User: The target is a ComGF family competence protein from Limosilactobacillus, possibly just one domain: MNLESTITWHLFLRELESVNHRFELMEVRDNWLLLYSQTTDQKYELRENHALYLTCQNKGGYMPLLDNIKNHECSFKQLDSQRVLIKVTRKDGEKASAIVKFYSPK

The starting design is an 88-residue minibinder: MSEEVMNFLKEFVFMLIKNLAETPPDVGDPDRKEVRSSALKQAEMVQVALRKGGLSPEDYEEFMKFASENDPEAAEVLEKGWEIGKNN

In silico complex, binder last:
């Protein structure tokens, strides 16, 4: 893993855990997440189409968080009510994984 | 290295140490073992970059204290990255 890939990976993780969103975990599917933002009171989907991106379920939009994902090479595994294991493969074959902890329900 | 990038990488080191505390070395779960291995590799590499970028010895000691309190193996890889970053 090179420094640029490490930086973009960290930016992705930091955005998901950011106090600016205060995301709660609502649902985990094999290839996407449903998140609720305590700051906007909206539901967001974290999905993959060559990039990992957020889209607001009611309003749409496209907020890319991590580029250069090998298509269909991301996975999400729920570890408990707040934690998800995220695995990705970049287009160059570089793999990354982390556990993200979302906020508790209010 | 800009001050902004320096601060970003410092925050990342703390995040990696916290992630390591959630994936202790005796965990039997292969997925968590993979996360631990990835975090250790990243911590070493980020520390190399931080030292080459001018991370102060005071900040290094802060990382070492935090890592030692949370995960001794994290302290080992941060020390290794520090020595690597010294040698260009």
């Amino acid at each position: 893993m090179n420094l640029e890939s490490t930086i973009t990976w960290h930016l992705f993780l930091r955005e998901l855990e950011s106090v600016n969103h205060r995301f709660e975990l609502m649902e985990v599917r094999d290839n996407w997440l449903l998140l609720y933002s305590q700051t906007t009171d909206q539901k967001y989907e974290l999905r993959e189409n060559h990039a990992l991106y957020l889209t607001c379920q009611n309003k749409g939009g496209y907020m890319p968080l991590l580029d250069n994902i090998k298509n269909h090479e991301c996975s999400f595994k729920q570890l408990d009510s707040q934690r998800v294991l995220i695995k990705v493969t970049r287009k160059d074959g570089e793999k990354a994984s982390a556990i993200v902890k979302f906020y508790s329900p209010k | 290295m800009s001050e902004e990038v320096m601060n970003f990488l410092k925050e990342f080191v703390f995040m990696l140490i916290k992630n390591l505390a959630e994936t202790p070395p005796d965990v039997g779960d292969p997925d968590r073992k993979e996360v631990r291995s990835s975090a250790l590799k990243q911590a070493e590499m980020v520390q190399v970059a931080l030292r080459k970028g001018g991370l102060s010895p005071e900040d290094y000691e802060e990382f070492m204290k935090f890592a030692s309190e949370n995960d001794p193996e994290a302290a080992e890889v941060l020390e290794k990255g520090w020595e690597i970053g010294k040698n260009n």

Where does it sit?

Expert: Binder helix 1 lies mainly against a helical target surface around H10 and R14. Helix 2 runs from target strands bearing K77, L85, K87 and I99 to the target's N-terminus. Every structure and binding verdict here comes from prediction, not measurement.

User: Binder V35, in helix 2, rests on target L85, S97, A98 and I99. If built, would the V35->Y mutant beat the incumbent, the best design so far?

Expert: Probably not; they are predicted to be even. Tyrosine keeps the same partners, suggesting there is room for a ring.

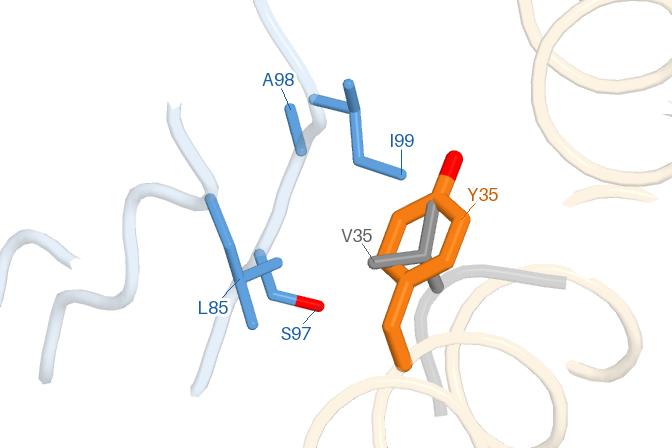
V35->Y beside target L85, S97, A98 and I99, with the old side chain gray, the new orange and target residues blue. Here and below, any dashes link polar atoms that lie close in one sampled model; only those that persist from model to model count as bonds in the text.

User: Binder K41, in helix 2, grazes target M1. Is K41->A likely to strengthen binding?

Expert: No, it is predicted to be neutral. Alanine makes no lasting contact, so the lysine seems dispensable.

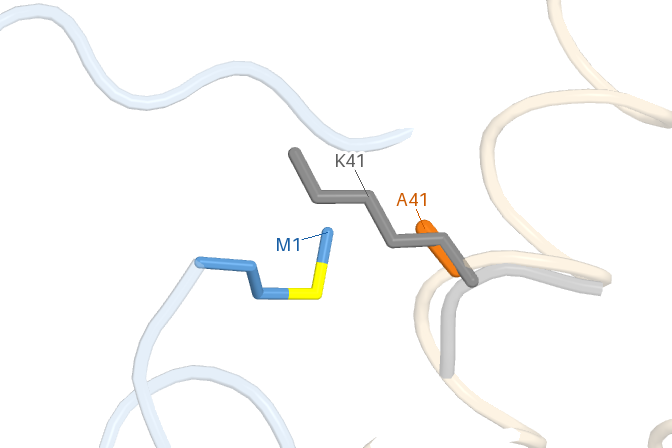
K41->A near target M1.

User: In helix 2, binder E34 forms a salt bridge with target K87, beside V35 on the strands. How would you classify E34->S with V35->I?

Expert: Predicted binding is greatly decreased, with no reliable pose. Losing the charge pair could contribute, but neither substitution is isolated.

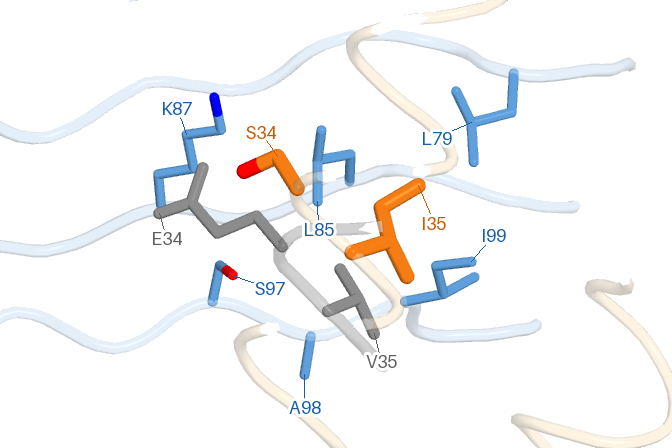
E34->S and V35->I near target L85, K87 and I99.

User: Binder V46, in helix 2, brushes target T6. Would V46->H with E34->Y, replacing that bridging glutamate, outcompete the incumbent?

Expert: No, it is expected to lose badly. Its placement is uncertain; a missing bridge or crowding by histidine might be responsible.

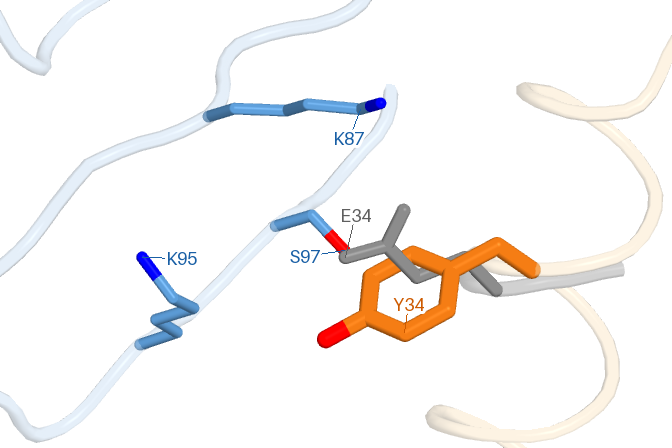
E34->Y near target K87, K95 and S97.

User: Binder F12, in helix 1, lies against target T6 and H10. Is F12->Q, again with V46->H, likely to be harmful?

Expert: Yes, binding is predicted to weaken, and no dependable pose emerges. Lost aromatic packing is plausible, though histidine may share the blame.

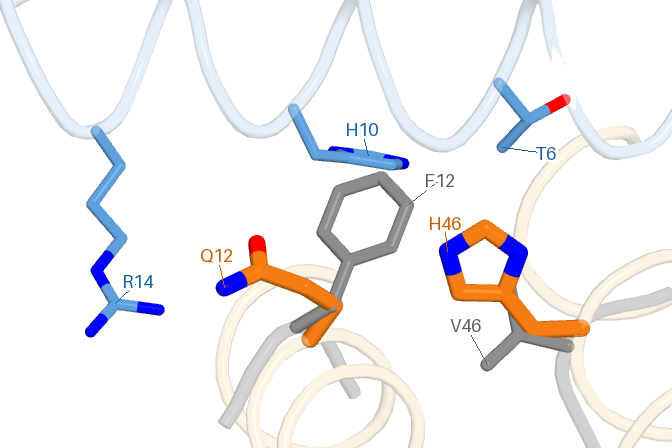
F12->Q and V46->H near target T6, H10 and R14.

User: Would V35->N, replacing the valine on target L85 and I99, beat the incumbent?

Expert: Probably not; it is predicted to fall far short, without a settled pose. This greasy patch may accept valine or tyrosine's ring but not a small polar amide.

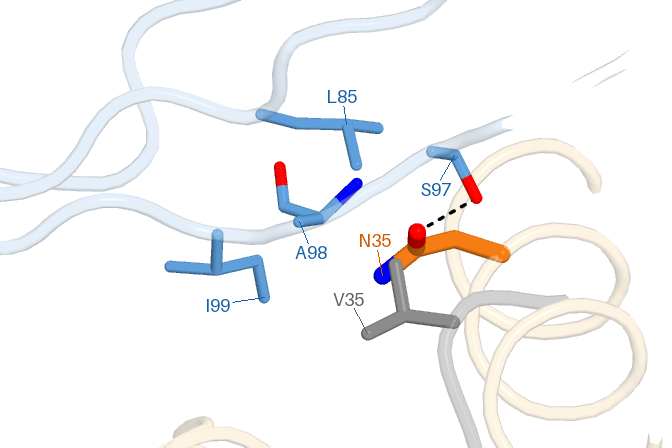
V35->N beside target L85, S97, A98 and I99.

User: Binder E22, in helix 1, pairs with target R83. Is E22->D likely to strengthen binding?

Expert: No, the prediction is neutral. The shorter aspartate loses the bridge, and binder M15 leaves target L13, suggesting neither contact is essential here.

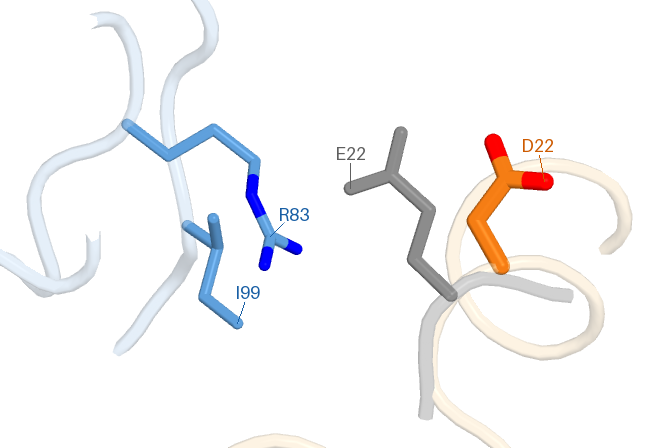
E22->D near target R83 and I99.

User: In helix 1, binder F8 touches target I7, H10, L11 and R14, while K18 has no stable partner. Classify the effect of F8->Q with K18->R.

Expert: Predicted binding is greatly increased, and this mutant becomes the incumbent. Q8 touches target L11 and makes a backbone hydrogen bond with H10. R18 forms a salt bridge with target E17 and hydrogen-bonds to the backbone of I99, which binder N19 now touches. Arginine's branched tip may tie the target's helix and strand together, but either substitution could supply the gain.

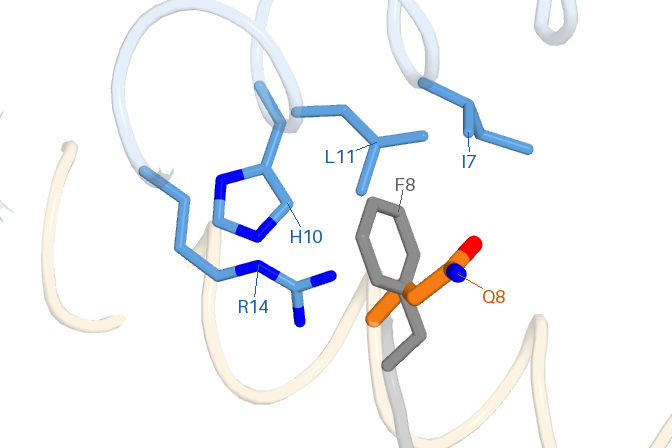
F8->Q among target I7, H10, L11 and R14.

User: Binder E22 and E34 pair with target R83 and K87. Would E22->I with E34->V outcompete the new incumbent?

Expert: No, it is predicted to lose heavily, with no trustworthy pose. Since the E22 bridge seems expendable, suspicion falls on E34, though isoleucine could also hurt.

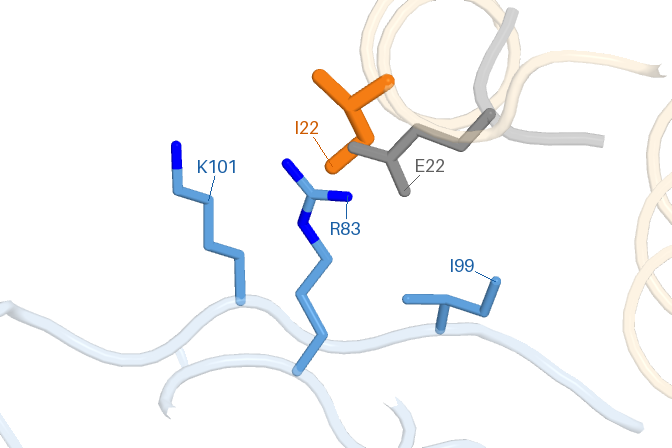
E22->I near target R83, I99 and K101.

User: Binder F12 now contacts target T6, W9 and H10. Is F12->N likely to be harmful?

Expert: Yes, modelled binding weakens. Asparagine keeps only target H10, while binder Q8 and R18 lose their backbone hydrogen bonds. The ring probably helps seat helix 1.

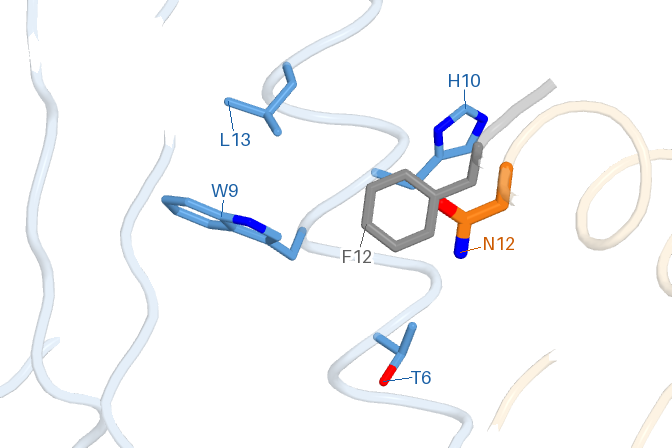
F12->N beside target T6, W9, H10 and L13.

User: Binder R32, in helix 2, leans on target L79, close to R83. Would an R32->L mutant beat the incumbent?

Expert: Most likely, yes; it is predicted to bind better and takes over. Leucine keeps the contact with target L79 and presumably relieves repulsion between the two arginines.

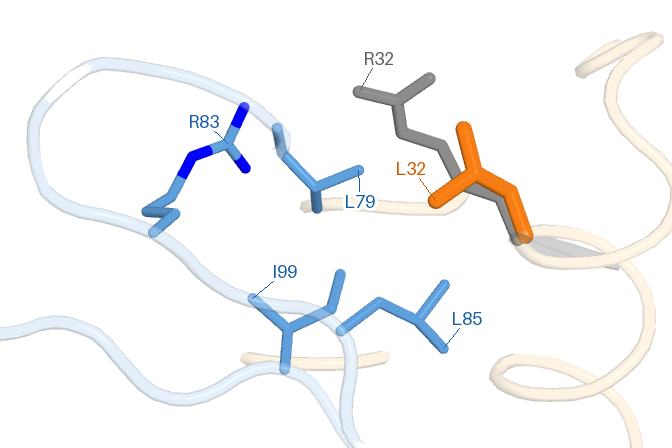
R32->L near target L79, R83, L85 and I99.

User: In helix 1, binder M15 touches target L13, and binder R18 holds target E17 and I99. Is M15->L with R18->D likely to strengthen binding?

Expert: No, it is predicted to weaken it sharply. Leucine retains target L13, but aspartate loses both of arginine's partners. An acid facing target E17 is the likelier culprit, though it is not tested alone.

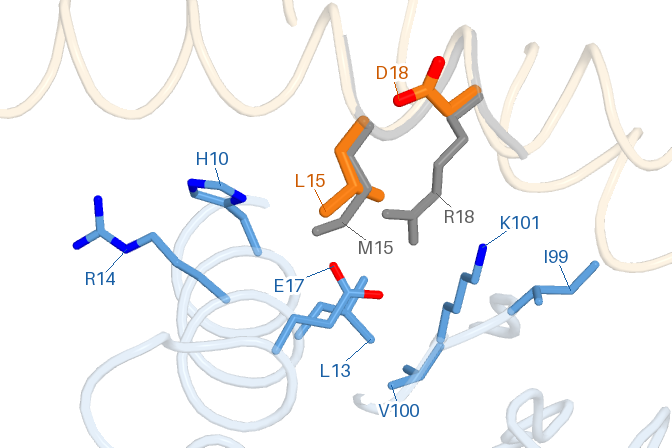
M15->L and R18->D near target L13, E17 and I99.

User: Binder N19, in helix 1, hydrogen-bonds to the target's I99 backbone; binder loop residue V27 has no regular contact. How would you classify N19->Q with V27->I?

Expert: Predicted binding is unchanged. Glutamine keeps the bond and adds target A98, while isoleucine stays unengaged. Either amide apparently serves.

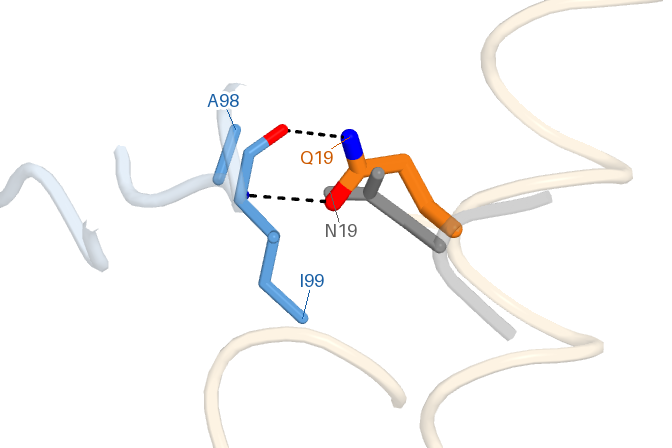
N19->Q beside target A98 and I99.

User: Binder E11, in helix 1, pairs with target R14 and hydrogen-bonds to H10. Would E11->G outcompete the incumbent?

Expert: Plausibly not; they look evenly matched in the predictions. Glycine only skims target H10. The lost links may be worth little, or be offset by helix 2's added contacts with target N2 and L3.

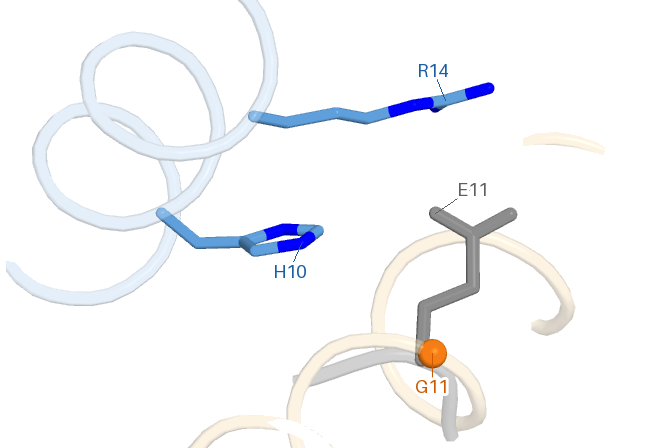
E11->G near target H10 and R14.

User: Binder loop residue D29 pairs with target K77, and M45 in helix 2 touches target M1. Is D29->N with M45->Y likely to be harmful?

Expert: No, it is expected to be neutral. The bridge goes, while tyrosine adds target N2 and L3, hydrogen-bonding to the latter's backbone. Loss and gain may cancel.

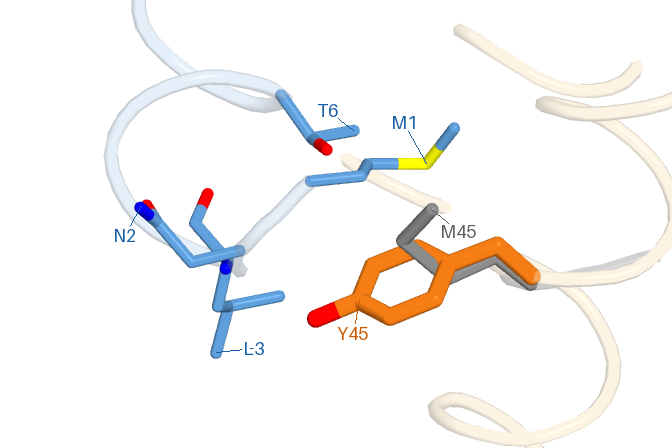
M45->Y beside target M1, N2, L3 and T6.

User: Binder Q42, in helix 2, also rests on target M1. If built, would Q42->V beat the incumbent?

Expert: Probably not; its predicted binding falls short. Valine still touches target M1, so the contacts leave this unexplained.

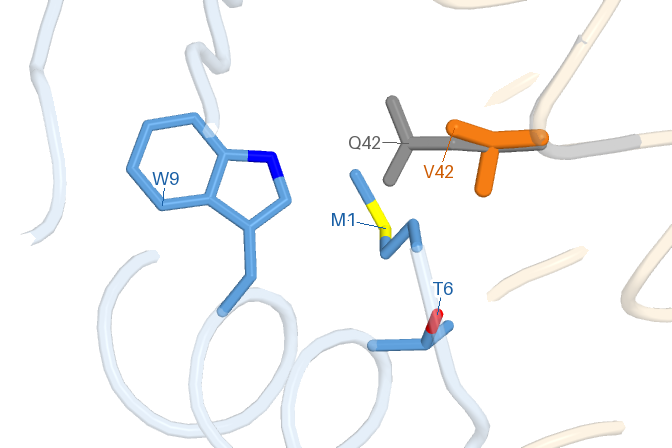
Q42->V near target M1, T6 and W9.

User: Binder M15 sits against target L13. Is M15->F likely to strengthen binding?

Expert: Yes, predicted binding improves, making this the incumbent. Phenylalanine keeps target L13 and adds E17 and A98, while binder V35 gains a backbone hydrogen bond with target S97. The ring probably fills space between the target's helix and strand.

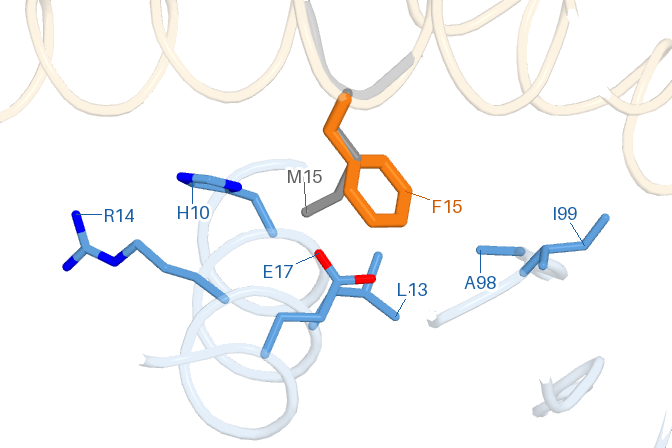
M15->F among target L13, E17 and A98.

User: Binder L9, in helix 1, touches target L3, and binder D29 still pairs with target K77. Classify L9->H with D29->E.

Expert: Computed binding is greatly decreased. Neither new residue holds a contact, and binder L32 leaves target L79. Lost hydrophobic packing or a mismatched acid length could be responsible.

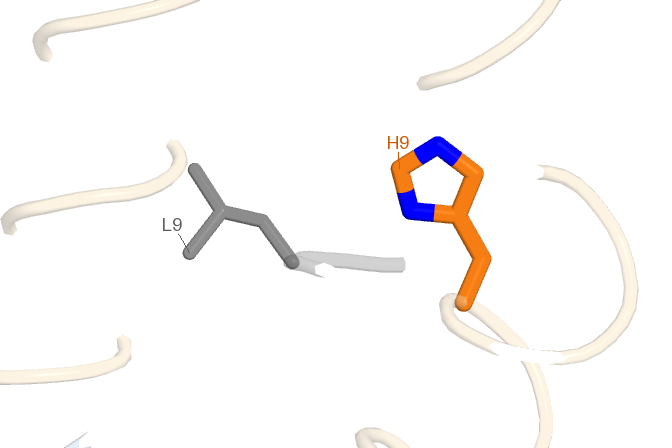
L9->H, with the old binder laid onto the new pose.

User: Which design ranks best overall?

Expert: The one carrying F8->Q, M15->F, K18->R and R32->L, predicted to bind far better than the start, with a confidently modelled interface: MSEEVMNQLKEFVFFLIRNLAETPPDVGDPDLKEVRSSALKQAEMVQVALRKGGLSPEDYEEFMKFASENDPEAAEVLEKGWEIGKNN

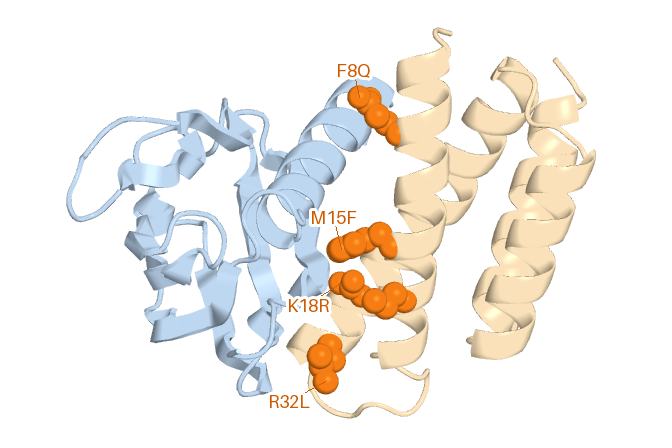
The final complex, target pale blue and binder pale orange, with side chains that differ from the start as orange spheres.

User: What does this target want from a binder?

Expert: On helix 1, the predictions favor aromatic rings at 12 and 15, against target H10 and L13. They favor Q8 together with R18, which reaches target E17 and the I99 backbone, and accept either amide at 19.

On helix 2, they favor leucine over arginine at 32, valine or tyrosine at 35, and glutamine over valine at 42. Glutamate at 34, facing target K87, and leucine at 9 in helix 1 look worth keeping, although both are only changed alongside other substitutions. Binder positions 11 and 41 appear tolerant, and 22 accepts a shorter acid.

The predictions argue against small polar side chains at 12 or 35, and probably against like charges facing target E17 or R83.